# Editing a minibinder against a DUF2478 domain-containing protein from Novosphingobium colocasiae

Target sequence: MLSGQLPLAVVSGDDPRAVQGCLAAFVAAQGTRSRIAGVIEIFDDAAAEPHKAVSLRSLTRGEDFTLFEARGCAASGCNLLPAAVVQAGLTVCDDIAQGCDLVVLSKFGKLEAESGSGLVPAFAAALDAGLPVLTSVSSRYWPQWERFAAPLFMKVACDDAAIGGWWDSWAAARATG

Starting binder: MEDLLEMSKEEFDKYIESFREEIRSGDPKEQLYTAIQLRAMRRNYRKEYPDASESEKERIEEILRALEELIELFKRKR

Computed backbone of the complex, before any changes:
Amino acid sequence: MLSGQLPLAVVSGDDPRAVQGCLAAFVAAQGTRSRIAGVIEIFDDAAAEPHKAVSLRSLTRGEDFTLFEARGCAASGCNLLPAAVVQAGLTVCDDIAQGCDLVVLSKFGKLEAESGSGLVPAFAAALDAGLPVLTSVSSRYWPQWERFAAPLFMKVACDDAAIGGWWDSWAAARATG
Amino acid sequence: MEDLLEMSKEEFDKYIESFREEIRSGDPKEQLYTAIQLRAMRRNYRKEYPDASESEKERIEEILRALEELIELFKRKR
């Protein structure tokens, strides 16, 4: 039965910032044991400028991608910079092509759900390479996620034991194959 | 989430037909998602096939035939 080896795992939780923390904790726990490509959201509460409070960080390159317009954050609601997300996703695609053990993608959100852009090329590259993906989904776009990913995903609770258990079972199934 | 192996024949046929409709008349974003999804499902069931039970192997062969036909339909789309 395939169910224990689904390629997509979605970390669930009602606090998006906490979910990114769960992704970051998993990546840190892997250390050098696994080659992880991807991006996670980084929050800097001390940022002097509002648009720099959140960025995407490449897990392989240590580069940060600024997500919001400087001017948009000061006015009324921050405007997302779609090109930054796309550029981050293309960097992940290059890393996948060079080789990795798993892919962590910060989320399936507005760009992915509404325009098929953002990180969608990275999702596609990981799936085409047969690599497991750990990600999250903005709850607002859950129907679009199901359209995109069913029947290829499972939910995982936002806690270290649940995520670690997922990876252990996935890695064990790979080893016996 | 519904595994294709657990669908009735009627559910499976309807599910596959929805992909055919989307390939022929869907908007570009939906067609992109469908193409990604079909390739990923094909890879997933190809990977499962060697270790499946004999009864499941016959069903997986049917699933893979349907997925290949849909993927080929995409190749013929202009």

All structures and binding outcomes here were predicted by computer, and none was measured in an experiment.

## L4->F + A40->R

With L4->F + A40->R, the binder's predicted affinity fell sharply. Binder A40, on helix 2, had rested against target L127, while L4 only grazed target P151. The variant could not be placed reliably on the target. A long, charged arginine plausibly did not suit alanine's hydrophobic spot, but the two edits were not tested separately. Both were dropped.

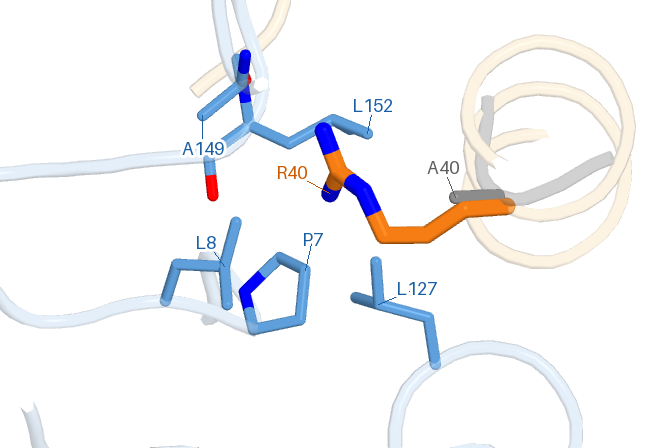
A40->R laid onto the earlier pose near target L8, L127 and L152, with the old side chain gray, the new one orange and target residues blue. Dashes in these pictures mark polar contacts in a single prediction; only those that persist from model to model count as bonds in the text.

## E6->Y + Y33->F

In the model, E6->Y + Y33->F made the binder stickier, and both edits were carried forward. Binder loop position 6 had no stable contact before or after. On helix 2, Y33 had hydrogen-bonded to the backbone of target E112 and touched G116 and F148. F33 gave up that bond but added target F108, V120 and R147. This largely hydrophobic patch may prefer a ring without a hydroxyl, although a contribution from Y6 could not be excluded.

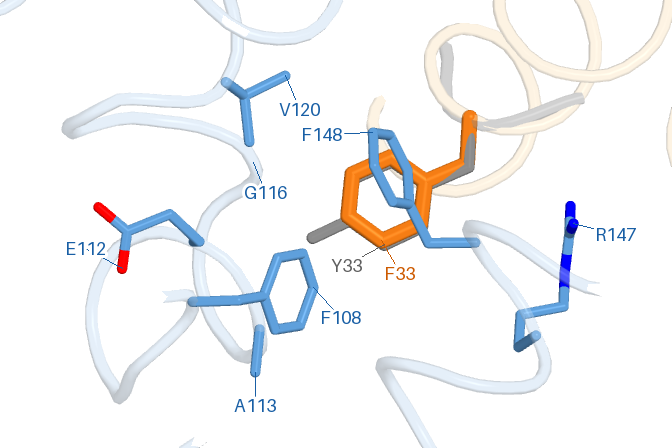
Y33->F among target F108, E112, V120, R147 and F148.

## K47->H

Against the best design so far, K47->H was predicted to leave binding about the same, and it was not kept. The lysine, late in helix 2, had only brushed target Q5 and W170, and histidine made no lasting contact. There was apparently little to lose.

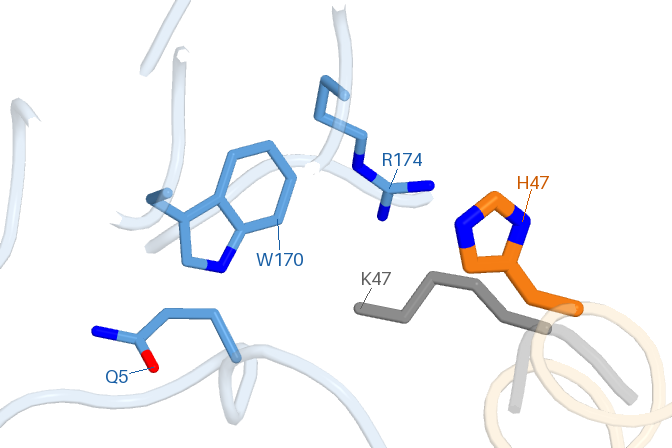
K47->H near target Q5, W170 and R174.

## E48->L

The E48->L variant lost a great deal of predicted affinity and was discarded. Binder E48, on helix 2, had skimmed target M1 and L2, and leucine still skimmed L2. Farther away, binder E30 lost its salt bridge and backbone hydrogen bond to target R147, and binder F33 lost touch with that arginine too. Those losses may account for the drop, but the local contacts did not explain how the edit caused them.

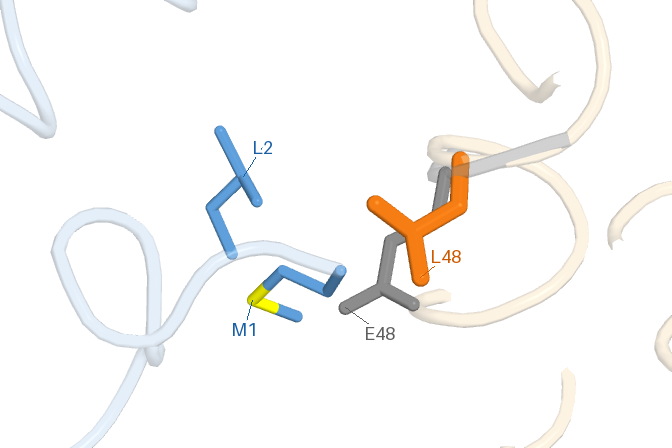
E48->L beside target M1 and L2.

## I36->F + K47->H

When the binder carried I36->F + K47->H, its computed affinity dropped steeply, so neither edit stayed. Binder I36 had sat in the middle of helix 2 against target A124 and F148, and the variant had no dependable binding mode. Since K47->H alone had been neutral, suspicion fell on the larger ring at 36, or on the combination, in this particular design.

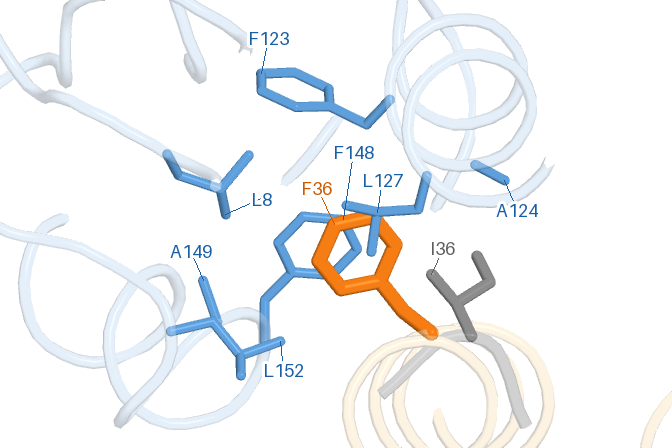
I36->F near target F123, A124, L127 and F148.

## Q37->R + N44->Y

Q37->R + N44->Y rendered the binder stickier in the prediction, giving a new best design so far. Both edits lay on helix 2. Binder Q37 had hydrogen-bonded to target R147 and the A150 backbone. R37 bonded to the backbones of target E146, R147 and A150 while lying along R147 through A149. Arginine's reach and multiple donors suit such a run of carbonyls.

Binder Y44 kept asparagine's contact with target L152 and spread onto L2 and L6. Binder K47, E48 and E56 also gained hydrogen bonds to the target's N-terminal segment, while E30 and T34 lost theirs to target R147. Either edit, or both, could have driven the gain.

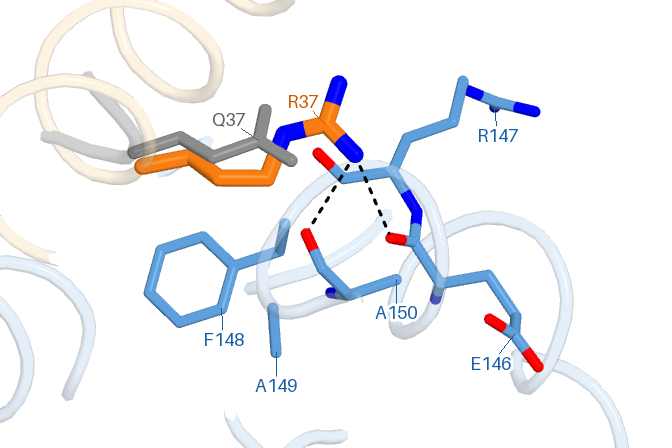
Q37->R alongside target E146 through A150.

## E2->D + E56->S

E2->D + E56->S was predicted to bind about as well as the best design so far and was not adopted. Binder position 2 grazed target P151 with either acid. On helix 3, serine lost the contact and hydrogen bond that E56 had made with target M1, and the bond from binder E48 to target S3 also went. These peripheral bonds seemed dispensable.

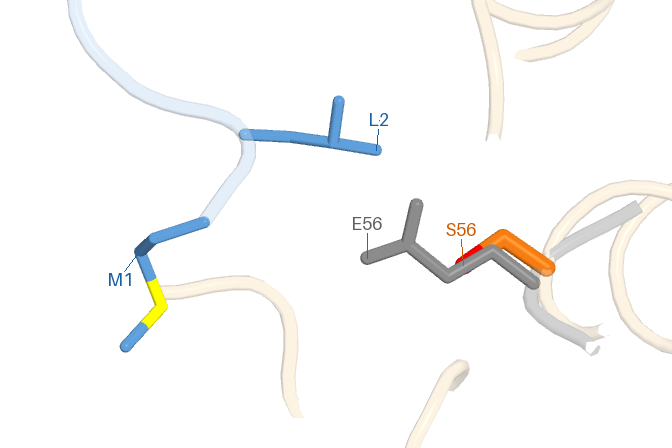
E56->S near target M1 and L2.

## R37->M + R39->E

The R37->M + R39->E variant lost much of its modelled affinity and was rejected. No trustworthy complex emerged, so the explanation rested on the old contacts. Methionine could not replace the side-chain hydrogen bonds from binder R37 to the target backbone. Glutamate at 39 put a negative charge where arginine had formed a salt bridge with target D128. Either change could have been damaging.

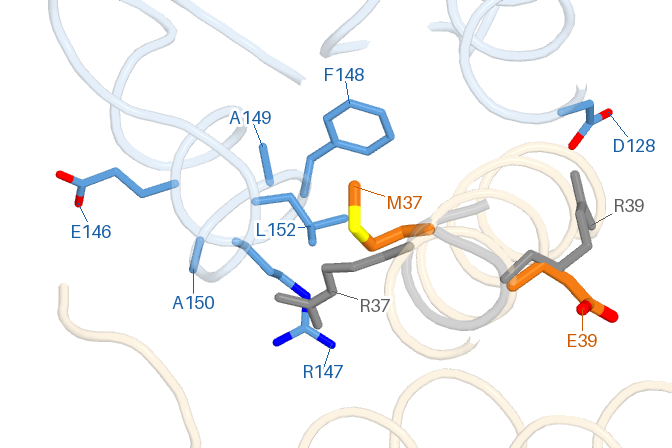
R37->M + R39->E with target D128, E146 through A150, and L152.

## I36->Y + Y45->V

With I36->Y + Y45->V on helix 2, expected affinity fell a long way, and the pair was dropped. Binder Y36 touched target A124 and F148 as isoleucine had, while V45 lost a faint contact with target P151. Binder K47 and E48 lost their hydrogen bonds to target Q5 and S3, although contacts appeared elsewhere. A hydroxyl in hydrophobic surroundings may have been costly, but the contacts did not single out either edit.

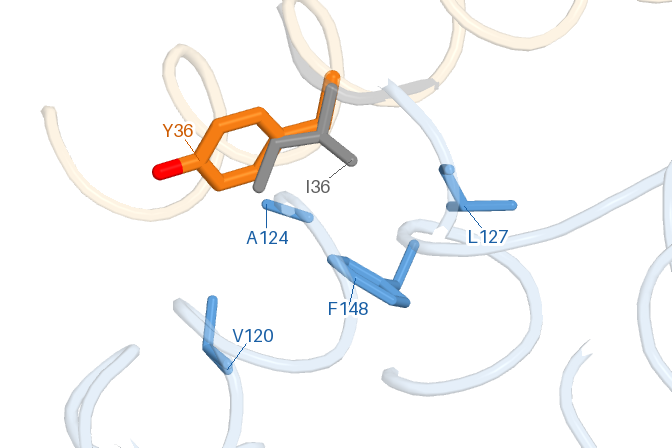
I36->Y among target V120, A124, L127 and F148.

## L32->W + R39->M

In the model, L32->W + R39->M left the binder far less sticky, and neither edit was retained. Binder L32, on helix 2, had lightly touched target G116 and V120, whereas tryptophan lay against V120, P121 and A124. M39 reached target L127 and D128 but could not form the salt bridge. The binder shifted, and its F33 came away from target F108 and G116. The added bulk, the lost charge or both may have outweighed the new hydrophobic contacts.

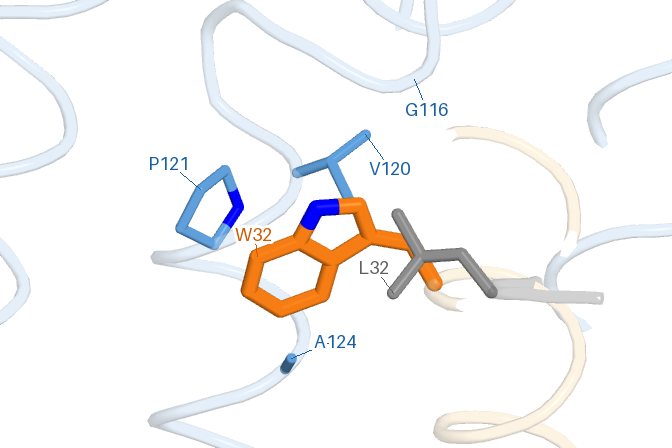
L32->W beside target G116, V120, P121 and A124.

## R43->V

Compared with the best design so far, R43->V was predicted to give a better binder, and it was carried forward. Binder R43, on helix 2, had hydrogen-bonded to the backbone of target D128 and touched G130. Valine instead nestled among target P7, L127, G130 and W170, suggesting that a compact hydrophobic group suited this site better. The binder also shifted: its F33 traded target G116 for A113 and R147, and its I36 reached target F123.

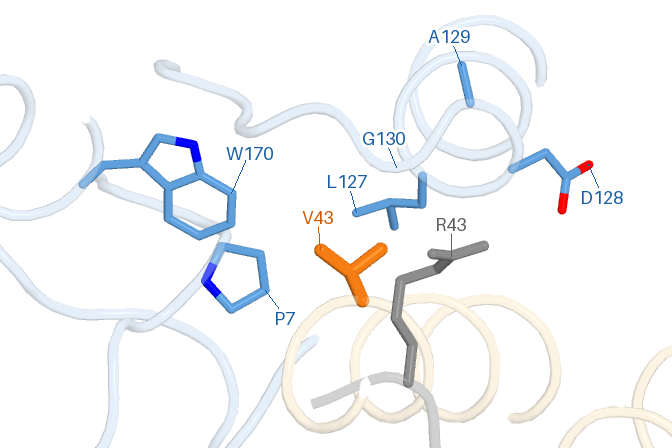
R43->V among target P7, L127, D128, G130 and W170.

## K29->L + I36->F

The K29->L + I36->F variant roughly kept its predicted affinity and was not adopted. Early in helix 2, L29 lost lysine's hydrogen bond to the target A113 backbone but also removed a positive charge near target R147. F36 added target L8 and L127 to isoleucine's contacts, while binder A40 lost its contact with L127 and binder R39 fitted less closely against target D128.

The earlier failure with I36->F therefore did not amount to a ban on phenylalanine. The intervening edits, or the different partner edit, may have let the ring fit.

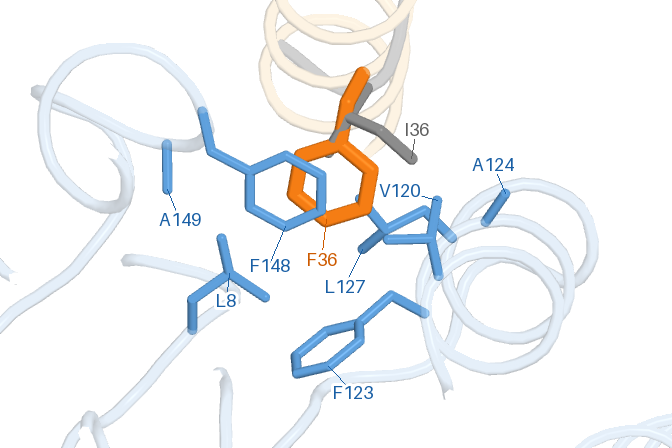
I36->F surrounded by target L8, F123, A124, L127 and F148.

## S8->T + M41->A

When the binder carried S8->T + M41->A, its computed affinity held about steady, and the edits were left out. Binder loop position 8 had no persistent contact either way. On helix 2, M41 had leaned on target L152, which alanine scarcely reached. Binder A40 and Y44 also covered that leucine, perhaps making the methionine redundant.

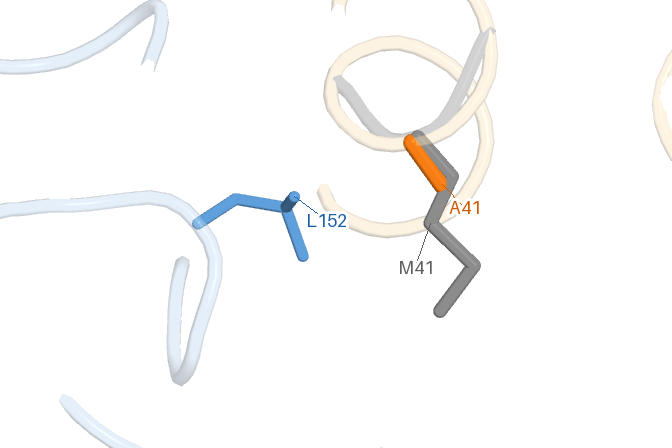
M41->A beside target L152.

## M1->S + K47->H

M1->S + K47->H made the modelled binder neither more nor less sticky and was not kept. Serine lost the backbone hydrogen bond between binder M1 and target M1, along with a contact to target P151, which binder E2 picked up. By now binder K47 lay against target Q5, W170 and A173 and bonded to the W170 backbone. Histidine preserved most of this, exchanging A173 for R174, so it appeared an adequate substitute.

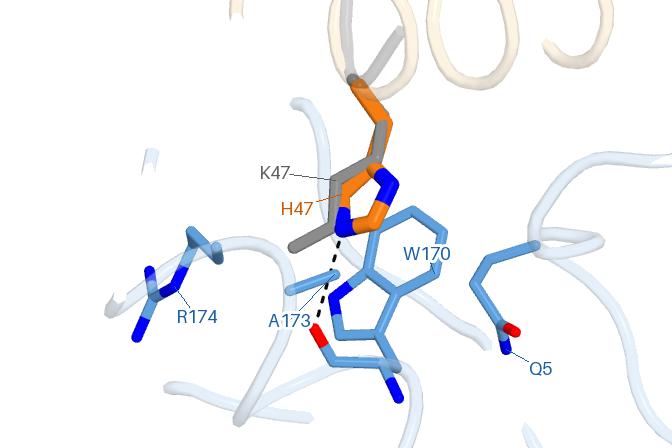
K47->H with target Q5, W170, A173 and R174.

## A40->V + R42->H

Against the best design so far, A40->V + R42->H was predicted to give a far poorer binder and was discarded. The variant found no convincing position on the target. On helix 2, A40 had fitted against target L127 and L152, and R42 had formed a salt bridge with target D128. Branched valine may have crowded that close fit, and mostly neutral histidine would be a weak partner for aspartate. Their effects could not be separated.

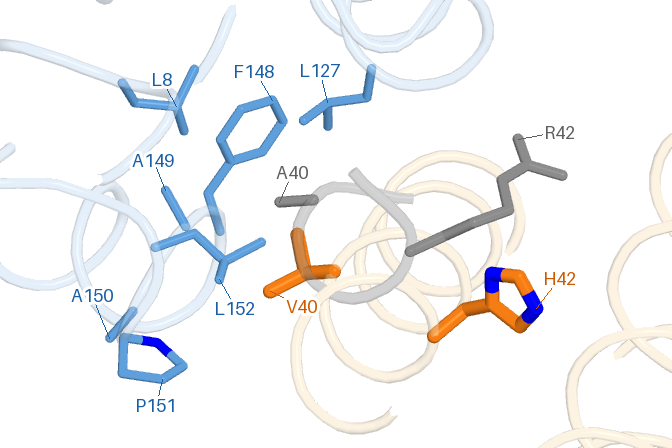
A40->V + R42->H with target L8, L127, F148 and L152.

## K29->L

The K29->L variant retained about the same predicted affinity and was not taken forward. Leucine touched target E114 and S115 without lysine's bond to the A113 backbone, and binder I36 lost contact with target F123. Relief of the repulsion from target R147 may have offset those losses. The result also suggested that I36->F had been roughly neutral when paired with this edit.

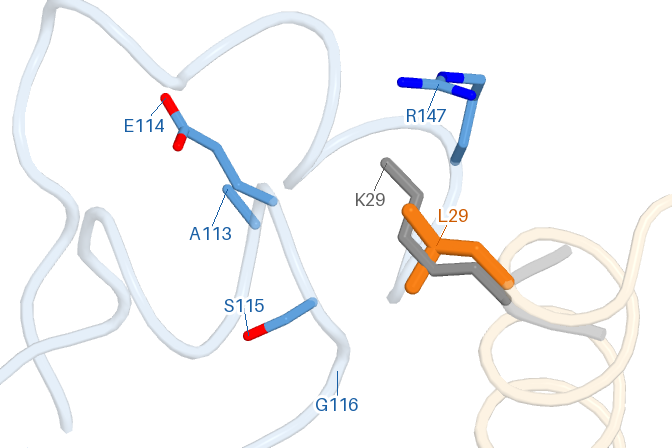
K29->L near target A113, E114, S115 and R147.

## F33->V

With F33->V, the binder's expected affinity fell, so phenylalanine stayed. The ring had spanned target F108, A113, Q144, R147 and F148, whereas valine reached only R147 and F148. Binder K29 also lost its hold on target A113 and S115. Valine was probably too short to fill this site, despite being hydrophobic.

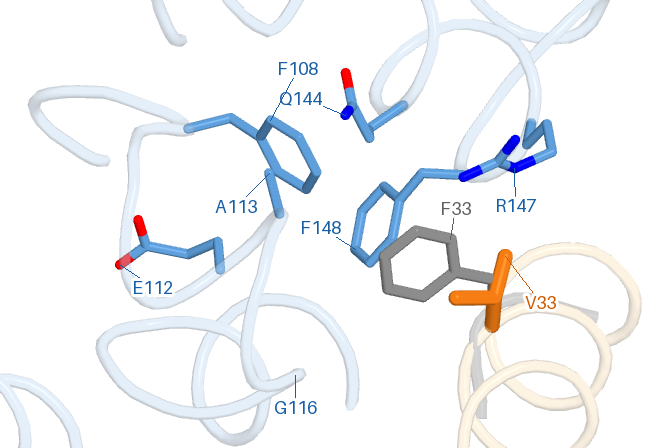
F33->V among target F108, A113, Q144, R147 and F148.

## The design with E6->Y + Y33->F + Q37->R + R43->V + N44->Y

The best design overall: MEDLLYMSKEEFDKYIESFREEIRSGDPKEQLFTAIRLRAMRVYYRKEYPDASESEKERIEEILRALEELIELFKRKR

It was predicted to bind far better than the starting binder, with a confidently modelled interface.

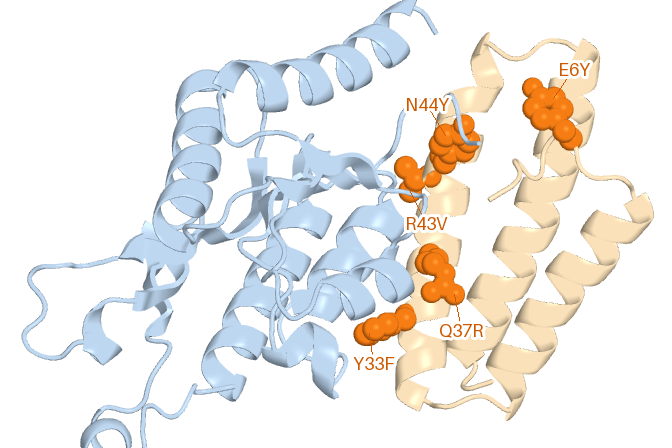
The whole final complex, with the target pale blue, the binder pale orange and side chains that differ from the start as orange spheres.

## What this target wants from a binder

The predictions favored an interface carried by binder helix 2, with hydrophobic side chains sized to each site. Position 33 did best with phenylalanine against target F108 and F148, and position 43 with compact valine against target P7, L127 and W170. Single edits supported both choices. Paired edits pointed to small alanine at 40, tyrosine at 44 against target L2, L6 and L152, and isoleucine at 36, where phenylalanine was tolerated in only one setting.

Around that core, the predictions favored arginine at binder position 37 for the target backbone near R147, and at 39 and 42 for target D128. Every variant that replaced one of these arginines fared far worse, though each carried a second edit. Binder E48 was also worth keeping, for reasons its own contacts left unclear, while positions 29, 41 and 47 could accept the substitutions tried.

The models argued against shrinking binder position 33 or putting leucine at 48 and, less directly, against enlarging 32 or 40, placing tyrosine at 36, or giving up the salt bridges to target D128.